# Substitutions in a minibinder against bacterial dCTP deaminase

## Starting design

The starting design was a 92-residue helical minibinder directed at a bacterial dUMP-forming dCTP deaminase.

Target sequence: MILSGEYIRERLGKDIFIDPFHEDQLNPNSYNLTLHNELLVYDNRELDMALDNSCSRLIVPSGGLLLEPSRLYLGRTVEFTETRNFVPMLEGRSSIGRLGLFVHVTAGFGDVGFRGYWTLEIFCVQPVRIYAGVQICQIFYHTIEGTYRSYAGGKYHNNRGIQKSLLYREFSEPPSRPPSGTPATGLSSPSP

Starting binder sequence: GQNQLDMAAALAFLVYGNDPEVIELQKQFVEAQRNGDDDQLRDVVAQALEHLGYTEEEARERAERILADPIFREAAQFVAGIVERKLARRNQ

Backbone model:
């Protein structure tokens, strides 16, 4: 079952923690989270899953930042969250999606016991100007049945910043490859 | 441009639509993207546009232009990841 907004409020400080918390961000069945002003973008258009791919920082100024299509931006929530006893989940918002701006979360999501800032994966199909503090996504909570494992030992636990992929840590040795310098636009990703 | 606005509308429909017909369309979208099936992708995008109020003819024409746009492949892949997760939650 998904928790109602009133029940989320009731559990604040007990087993749901959202900091900062603002009443106007609470929805009937979720809580809106806001975009922090720091973004990361991978430096190279061609990425290697076995390597620690480098990123550059971007700061969203008060007048907004125009995002380019065909680029993956990594952001984070302003809010630090911790969730016990419930499964936290993030989704984008339909009004944001109608601008052609799509938000996905893959790291640290859905695990009971996760705490930290959420890393947001952001993609747009056309140029979109974004602003720090915008309610860019929403968190909602599922009940969980049975015995569960805490996320406390996960790769992304207690995240305090924007977290790029840590997949390279699963490799014993990086594969050999030529230097990348291809000036390709966007990441052409094969199937999952 | 108008093509990107149409693409955004179609993809947002696939992510956020809640009708029973949308669930089947979402499954077709994920499958078509996984298999690289351009004909099925075109049909899925056209059906999304029909649900948004375009005629069958307009939807088909717009879907062709959307798939010809170089950014569609990257956008579809990104959005398919979102849709696939939503489908997994529904199936338990």
């Amino acid at each position: 079952m998904i928790l109602s907004g009133e029940y989320i409020r009731e559990r604040l400080g007990k087993d749901i923690f959202i900091d900062p918390f603002h009443e106007d961000q609470l929805n009937p069945n979720s809580y809106n989270l806001t975009l922090h002003n720091e973004l990361l973008v991978y430096d190279n258009r061609e990425l290697d899953m076995a390597l620690d791919n480098s990123c550059s920082r971007l700061i969203v100024p008060s007048g907004g930042l125009l995002l380019e299509p065909s680029r993956l931006y990594l952001g984070r929530t302003v809010e630090f969250t911790e969730t016990r006893n419930f499964v936290p989940m993030l989704e984008g918002r339909s009004s944001i999606g109608r601008l052609g701006l799509f938000v996905h979360v893959t790291a640290g999501f859905g695990d009971v016991g996760f705490r930290g800032y959420w890393t947001l994966e952001i993609f747009c199909v056309q140029p979109v100007r974004i602003y720090a503090g915008v309610q860019i996504c929403q968190i909602f909570y599922h009940t969980i049945e049975g015995t569960y494992r805490s996320y406390a030992g996960g790769k992304y636990h207690n995240n305090r910043g924007i977290q790029k992929s840590l997949l390279y840590r699963e490799f014993s040795e990086p594969p050999s490859r030529p230097p990348s310098g291809t000036p390709a636009t966007g990441l052409s990703s094969p199937s999952p | 441009g108008q093509n990107q606005l149409d693409m955004a509308a179609a993809l947002a429909f696939l992510v956020y639509g809640n009708d029973p017909e949308v669930i089947e369309l979402q499954k077709q979208f994920v499958e078509a993207q996984r298999n690289g099936d351009d004909d099925q992708l075109r049909d899925v995008v056209a059906q999304a546009l029909e649900h948004l109020g375009y005629t069958e003819e307009e939807a088909r024409e717009r879907a062709e232009r959307i798939l010809a746009d170089p950014i569609f492949r990257e956008a579809a892949q990104f959005v398919a990841g979102i849709v696939e997760r939503k489908l997994a939650r529904r199936n338990q």

All structures and binding outcomes here were computed, not measured.

The binder sat on the target through helices 1 and 5. From helix 1, Gln4 and Met7 lay against target Gln126 and Val125, while Leu11, Ala12 and Val15 gathered around target Phe102. Binder Tyr16 rested on target Gly92, Arg93 and Ser94. Helix 5 placed Ile71 and Glu74 by target Ser70 and Phe123, then Phe78, Val79 and Ile82 over the strands bearing target Phe102 and His104. At its end, Arg85 reached target Phe109, and Lys86 and Arg89 formed salt bridges with target Glu91.

Each variant was compared with the template, the best design up to that point. Substitutions always refer to the binder.

## Q4R/Y16H/V22T/N91A

With Q4R/Y16H/V22T/N91A in place, the binder was predicted to underperform the template by far, and no reliable pose emerged. Binder Gln4 had touched target Gln126, and Tyr16 had hydrogen-bonded to the backbone of target Arg93. Binder Val22 and Asn91 had no consistent contacts. The shorter histidine may have missed that backbone bond, but the four changes could not be separated here.

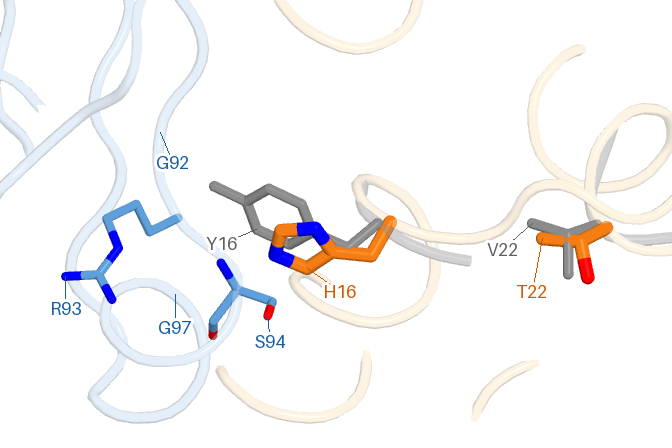
Y16H and V22T overlaid on the template's pose with target Gly92, Arg93, Ser94 and Gly97; close-ups show old side chains gray, new ones orange and target residues blue. Each close-up shows one of several predicted models, with close polar atoms joined by dashes; the discussion ignores those that don't recur across predictions.

## Y16F

The modeling suggested that Y16F greatly loosened binding relative to the template, leaving the binder's placement uncertain. Phenylalanine kept the ring that had lain on target Gly92, Arg93 and Ser94 but lacked the hydroxyl. The bond to the Arg93 backbone therefore probably helped anchor helix 1 in this template.

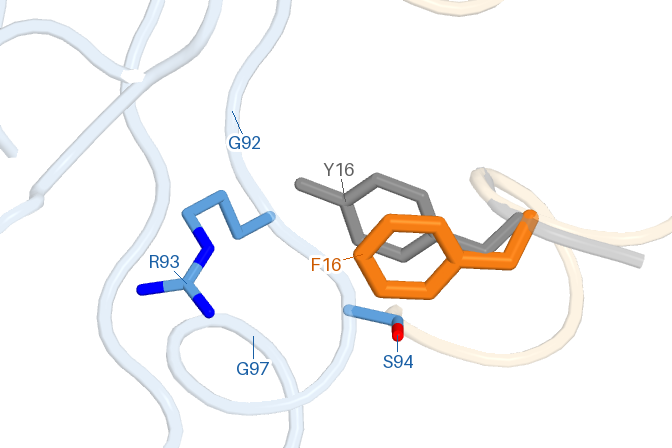
Y16F overlaid on the template's pose, beside target Gly92, Arg93, Ser94 and Gly97.

## Q4M/A8I/F78L/R85H

The Q4M/A8I/F78L/R85H variant was predicted to bind much more weakly than the template and had no dependable pose. Binder Phe78 had spanned target Phe102, His104, Glu121 and Phe123, a broad surface for leucine to cover. Isoleucine added bulk where binder Ala8 had just grazed the target around Gly97 and Phe102. The contacts of binder Gln4 and Arg85 were also at stake, so the cause remained open.

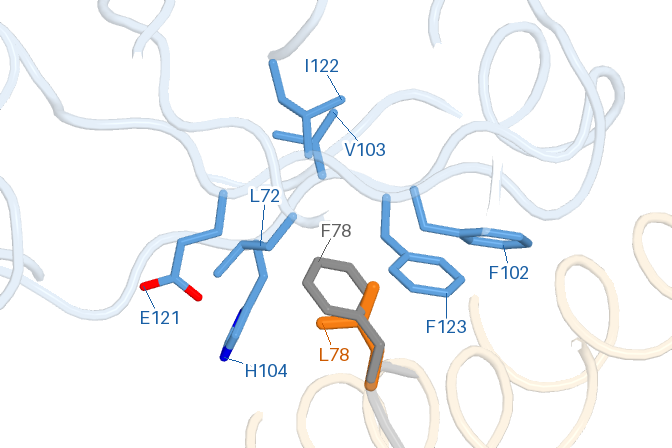
F78L overlaid on the template's pose, among target residues including Phe102, His104, Glu121 and Phe123.

## I71L/E74M/V79Q/I82E

For I71L/E74M/V79Q/I82E, predicted binding went down sharply, with no settled pose. These changes reshaped binder Ile71 beside target Phe123 and removed the carboxylate that bonded to target Ser70. They also put polar groups where binder Val79 and Ile82 had covered target Phe102 and His104. Burying polar groups without partners is costly, which may have contributed.

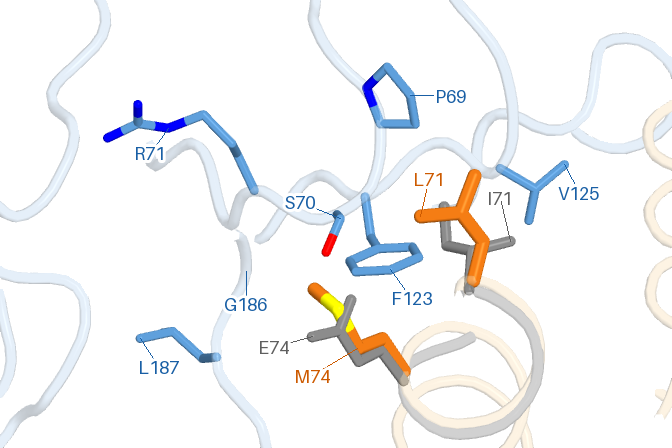
I71L and E74M overlaid on the template's pose, near target Pro69, Ser70, Phe123 and Val125.

## E84D

Computed against the template, E84D came out about flat for binding. Neither acid at this helix 5 position held a lasting target contact, consistent with a tolerant site. Binder Arg89 gained a hydrogen bond to the backbone of target Leu90 without evident benefit, and the template was kept.

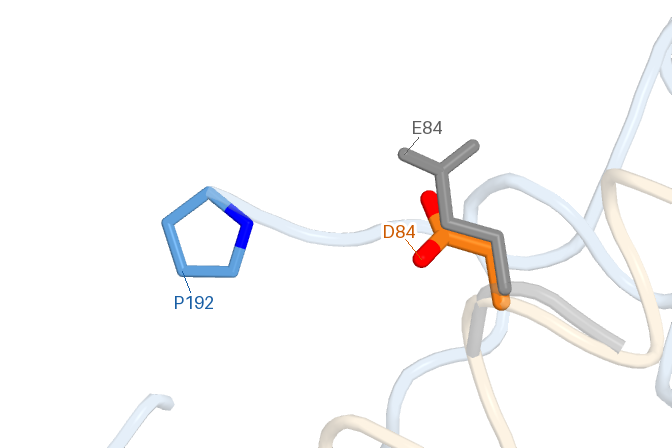
E84D, with target Pro192.

## V83L

Once the binder took on V83L, its engagement with the target was predicted to be enhanced, and this variant became the template. The contacts did not explain the gain: neither side chain steadily touched the target, and binder Ala12 lost its contact with target Phe102. Leucine favors helices more than valine does, so it may have steadied helix 5.

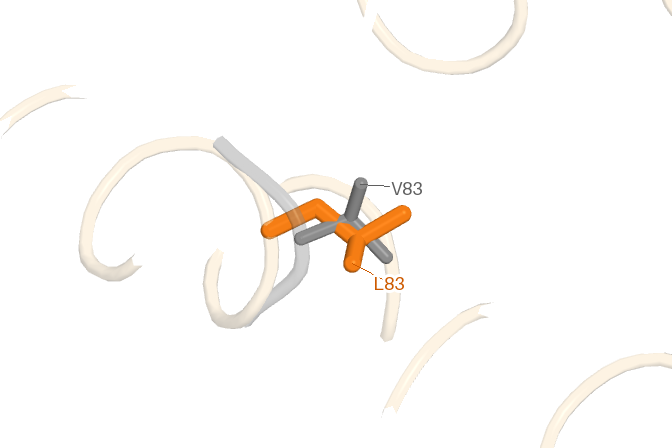
V83L, with no target residue near enough to draw.

## Q4R

With Q4R in place, the modeled binder appeared to outbind the template, and the substitution was carried forward. Like the glutamine, Arg4 lay against target Gln126, but it added a hydrogen bond to the backbone of target Val125. Its longer reach plausibly secured the start of helix 1. Binder Arg85 also picked up contact with target Thr106.

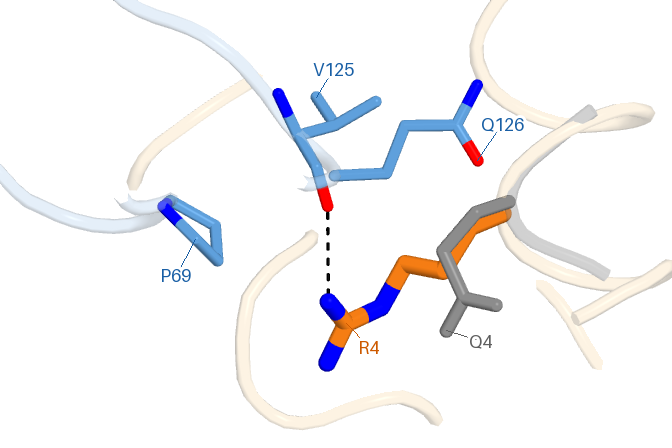
Q4R beside target Pro69, Val125 and Gln126.

## E74D/A75E/R85Y/R89Q

The modeling suggested that E74D/A75E/R85Y/R89Q loosened binding severely, and the binder could not be placed reliably. The changes shortened the acid that bonded to target Ser70 and put a charge where binder Ala75 had brushed the nonpolar target Phe123 and Val125. They also replaced the arginines that met target Val105 and Met89. Any of these could have unsettled helix 5.

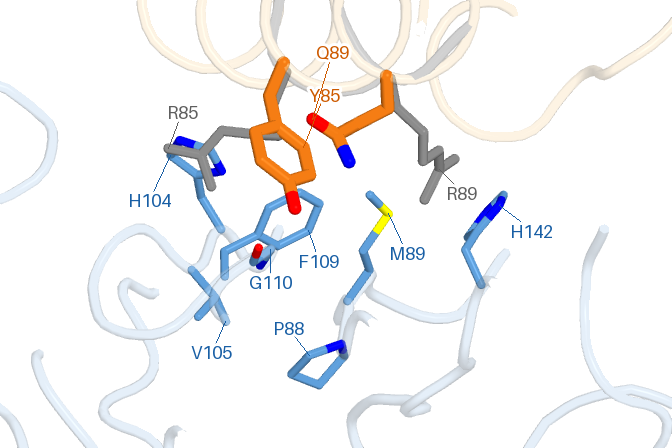
R85Y and R89Q overlaid on the template's pose, near target Met89, His104, Val105 and Phe109.

## Y16H

The Y16H variant was predicted to bind far more weakly than the template and lacked a credible pose. Histidine is aromatic and can hydrogen-bond, but it is shorter than tyrosine and probably could not reach the backbone of target Arg93. As with Y16F, the template seemed to have too little other support to spare that bond.

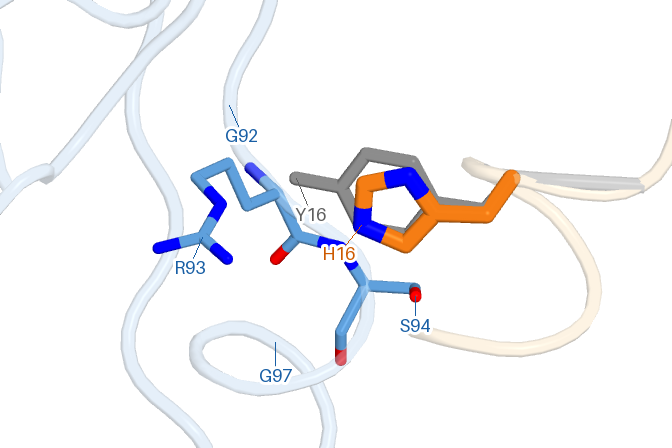
Y16H overlaid on the template's pose, next to target Gly92, Arg93, Ser94 and Gly97.

## R85S

For R85S, predicted binding stayed roughly put, and the template was retained. Binder Arg85 had lain across target His104, Thr106 and Phe109 and bonded to the Val105 backbone. Serine kept the Phe109 contact and hydrogen-bonded to target His104, as did the backbone of binder Gly81. The new bonds apparently offset the loss of the long side chain.

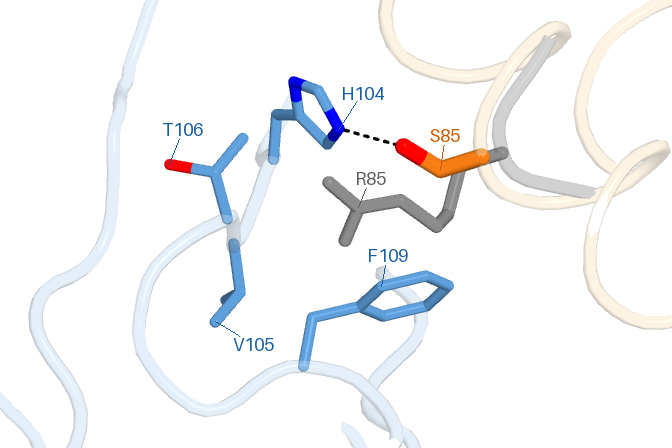
R85S with target His104, Val105, Thr106 and Phe109.

## T55S

Computed against the template, T55S was essentially neutral for binding and was not adopted. This loop position had no persistent target contact with either residue, so removing a methyl group presumably mattered little.

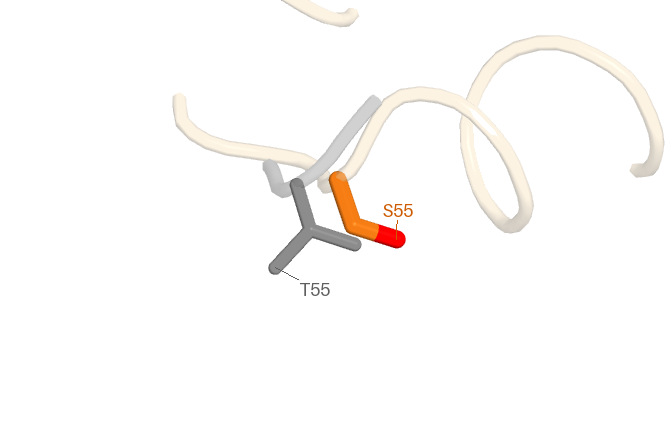
T55S, with no target residue within drawing range.

## G1R/I71W/R85F/R89Q

With the binder taking on G1R/I71W/R85F/R89Q, predicted engagement was badly impaired, and no trustworthy pose remained. Binder Ile71 had fitted among target Pro69, Ser70, Phe123 and Val125, where tryptophan may have been too bulky. The arginines at 85 and 89, which had met target Phe109 and Met89, changed too, so the blame could not be assigned. Binder Gly1 had only skimmed target Gln126.

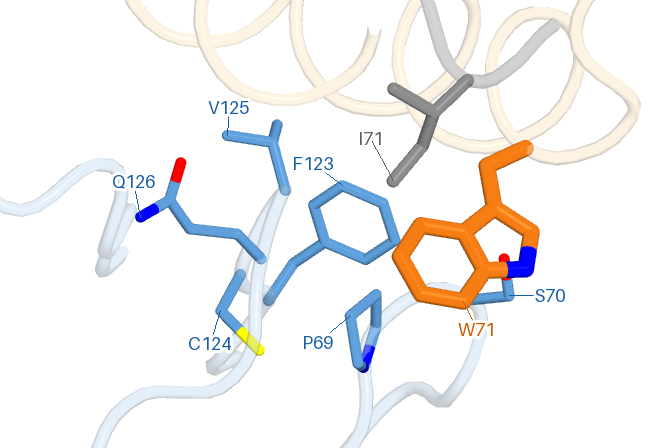
I71W among target Pro69, Ser70, Phe123, Cys124, Val125 and Gln126.

## A12L/E74R/I82L/R89K

With A12L/E74R/I82L/R89K in place, the binder was predicted to fall far short of the template, and its position was unresolved. Leucine added bulk where binder Ala12 sat against target Gly97, Arg98 and Phe102, and E74R reversed the charge beside target Ser70. The milder I82L and R89K altered side chains resting on target His104 and Met89. Crowding and a lost hydrogen bond were both possible causes.

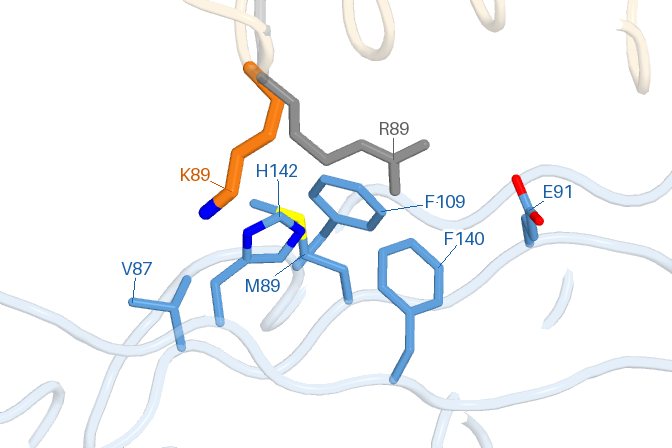
R89K overlaid on the template's pose, near target Met89, Glu91 and Phe109.

## Y16M

The modeling suggested that Y16M weakened binding greatly, again without a well-defined pose. Methionine offered neither a flat ring to lay on target Gly92, Arg93 and Ser94 nor a hydroxyl for the Arg93 backbone. This fitted the idea that the template relied on that bond.

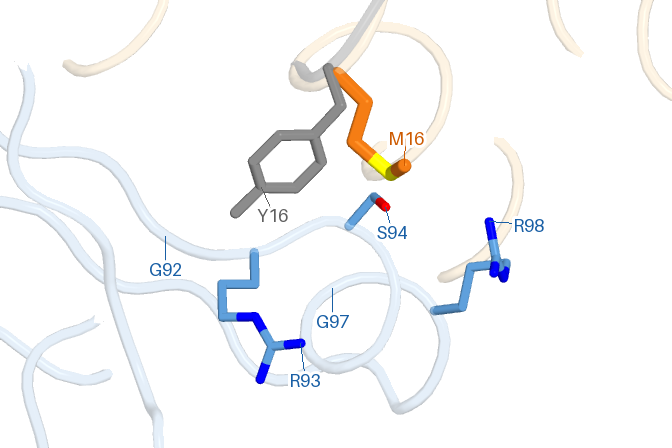
Y16M overlaid on the template's pose, with target Gly92, Arg93, Ser94, Gly97 and Arg98.

## L5Q/Y16H/L52D/R85S

The L5Q/Y16H/L52D/R85S variant was predicted to bind more tightly than the template and replaced it. In helix 3, where Leu52 had made no regular target contact, Asp52 formed a salt bridge with target Arg98. Binder His16 still lay on target Gly92, Arg93 and Ser94, though without the backbone bond. Binder Ser85 and the Gly81 backbone again bonded to target His104, and Gln5, like Leu5, only grazed target Gln126.

On the same template, Y16H alone had been very damaging in the predictions and R85S alone neutral. The salt bridge was a plausible source of compensation, but L52D was never tested by itself. The cost of losing tyrosine evidently depended on the rest of the binder.

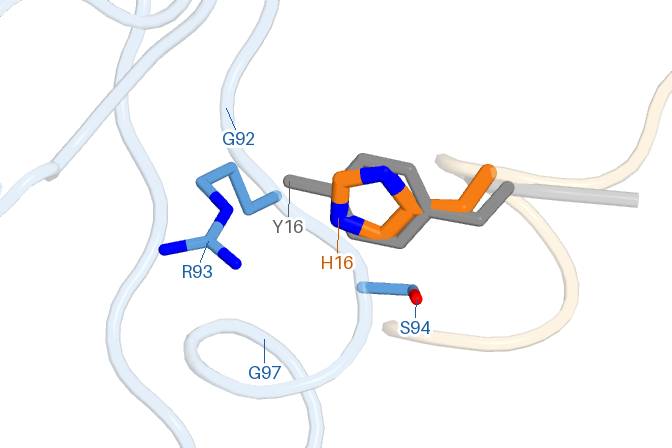
Y16H against target Gly92, Arg93, Ser94 and Gly97.

## G1H

For G1H, predicted binding hardly moved, so the template stood. Histidine, like glycine, made only glancing contact with target Gln126. A side chain at the binder's N-terminus probably had too little to rest on.

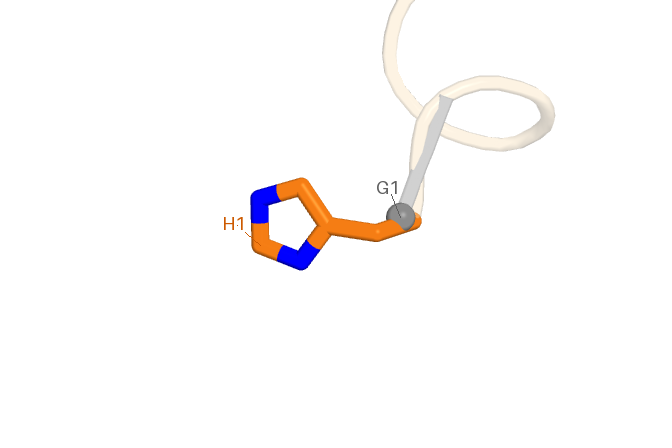
G1H, with no target residue close enough to show.

## A12L

Computed against the template, A12L was strongly negative for binding and was dropped. Leucine kept alanine's contacts with target Gly97 and Arg98 and added Ser94, while binder Glu74 gained packing against target Ser70. However, binder His16 lost touch with target Gly92, and the salt bridge from binder Asp52 to target Arg98 disappeared. The larger side chain seemed to act as a wedge, gaining local contact at the expense of neighboring interactions.

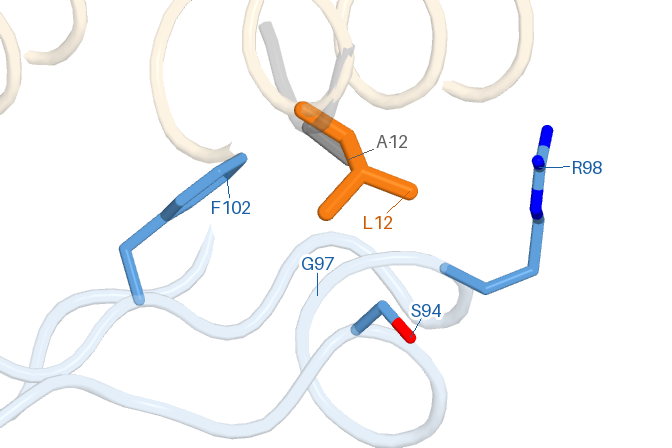
A12L beside target Ser94, Gly97, Arg98 and Phe102.

## A9F/L11V/G81N/K86Y

When the binder took on A9F/L11V/G81N/K86Y, its predicted engagement was heavily impaired, and no clear pose was found. Valine shortened the side chain covering target Phe102. Phenylalanine added bulk near target Arg98, and asparagine did so where the binder's Gly81 backbone bonded to target His104. Binder Lys86 had by then only marginal contact with target Glu91. Lost packing or crowding could each have contributed.

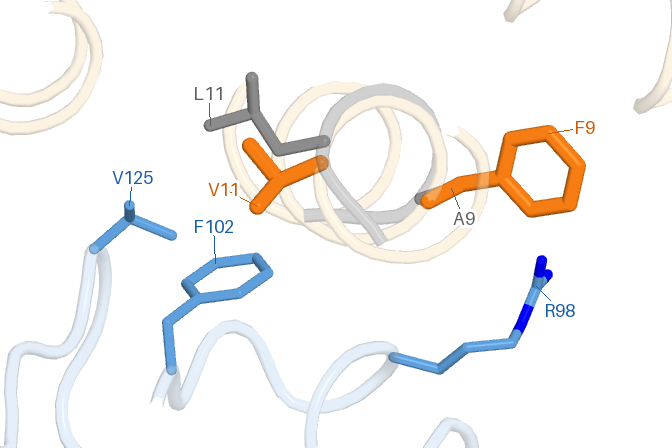
L11V and A9F overlaid on the template's pose, with target Arg98, Phe102 and Val125.

## Final design

The best design overall carried Q4R/L5Q/Y16H/L52D/V83L/R85S. It was predicted to bind far better than the starting design, with a confidently modeled interface.

Final binder sequence: GQNRQDMAAALAFLVHGNDPEVIELQKQFVEAQRNGDDDQLRDVVAQALEHDGYTEEEARERAERILADPIFREAAQFVAGILESKLARRNQ

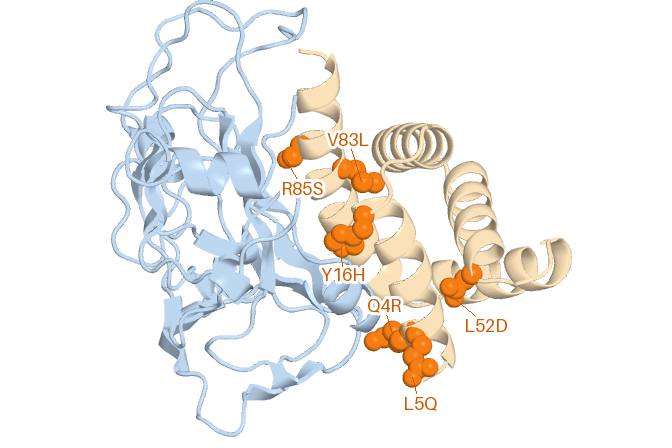
The whole final complex, with the target pale blue, the binder pale orange and side chains differing from the start as orange spheres.

## What the target wants from a binder

The predictions favored nonpolar cover for target Phe102, Phe123 and Val125, supplied by binder Met7, Leu11, Val15, Ile71, Phe78 and Val79, with Ile82 on target His104. Substitutions among these residues came only in combinations, so their individual importance was inferred from the structure. Position 12 was best kept small against target Gly97 and Arg98.

Around this core, the models favored polar partners: binder Arg4 for the target Val125 backbone, Asp52 for target Arg98 and Glu74 for target Ser70. Serine at binder position 85, together with the Gly81 backbone, satisfied target His104, although arginine at 85 did about as well. Binder Arg89 covered target Met89, Phe109 and Gly110. Away from the interface, leucine was preferred to valine at binder position 83.

The predictions argued against adding bulk at position 12 and, less directly, against putting polar groups in the nonpolar core. They also argued against replacing binder Tyr16 on its own: histidine was tolerated there only alongside L5Q/L52D/R85S.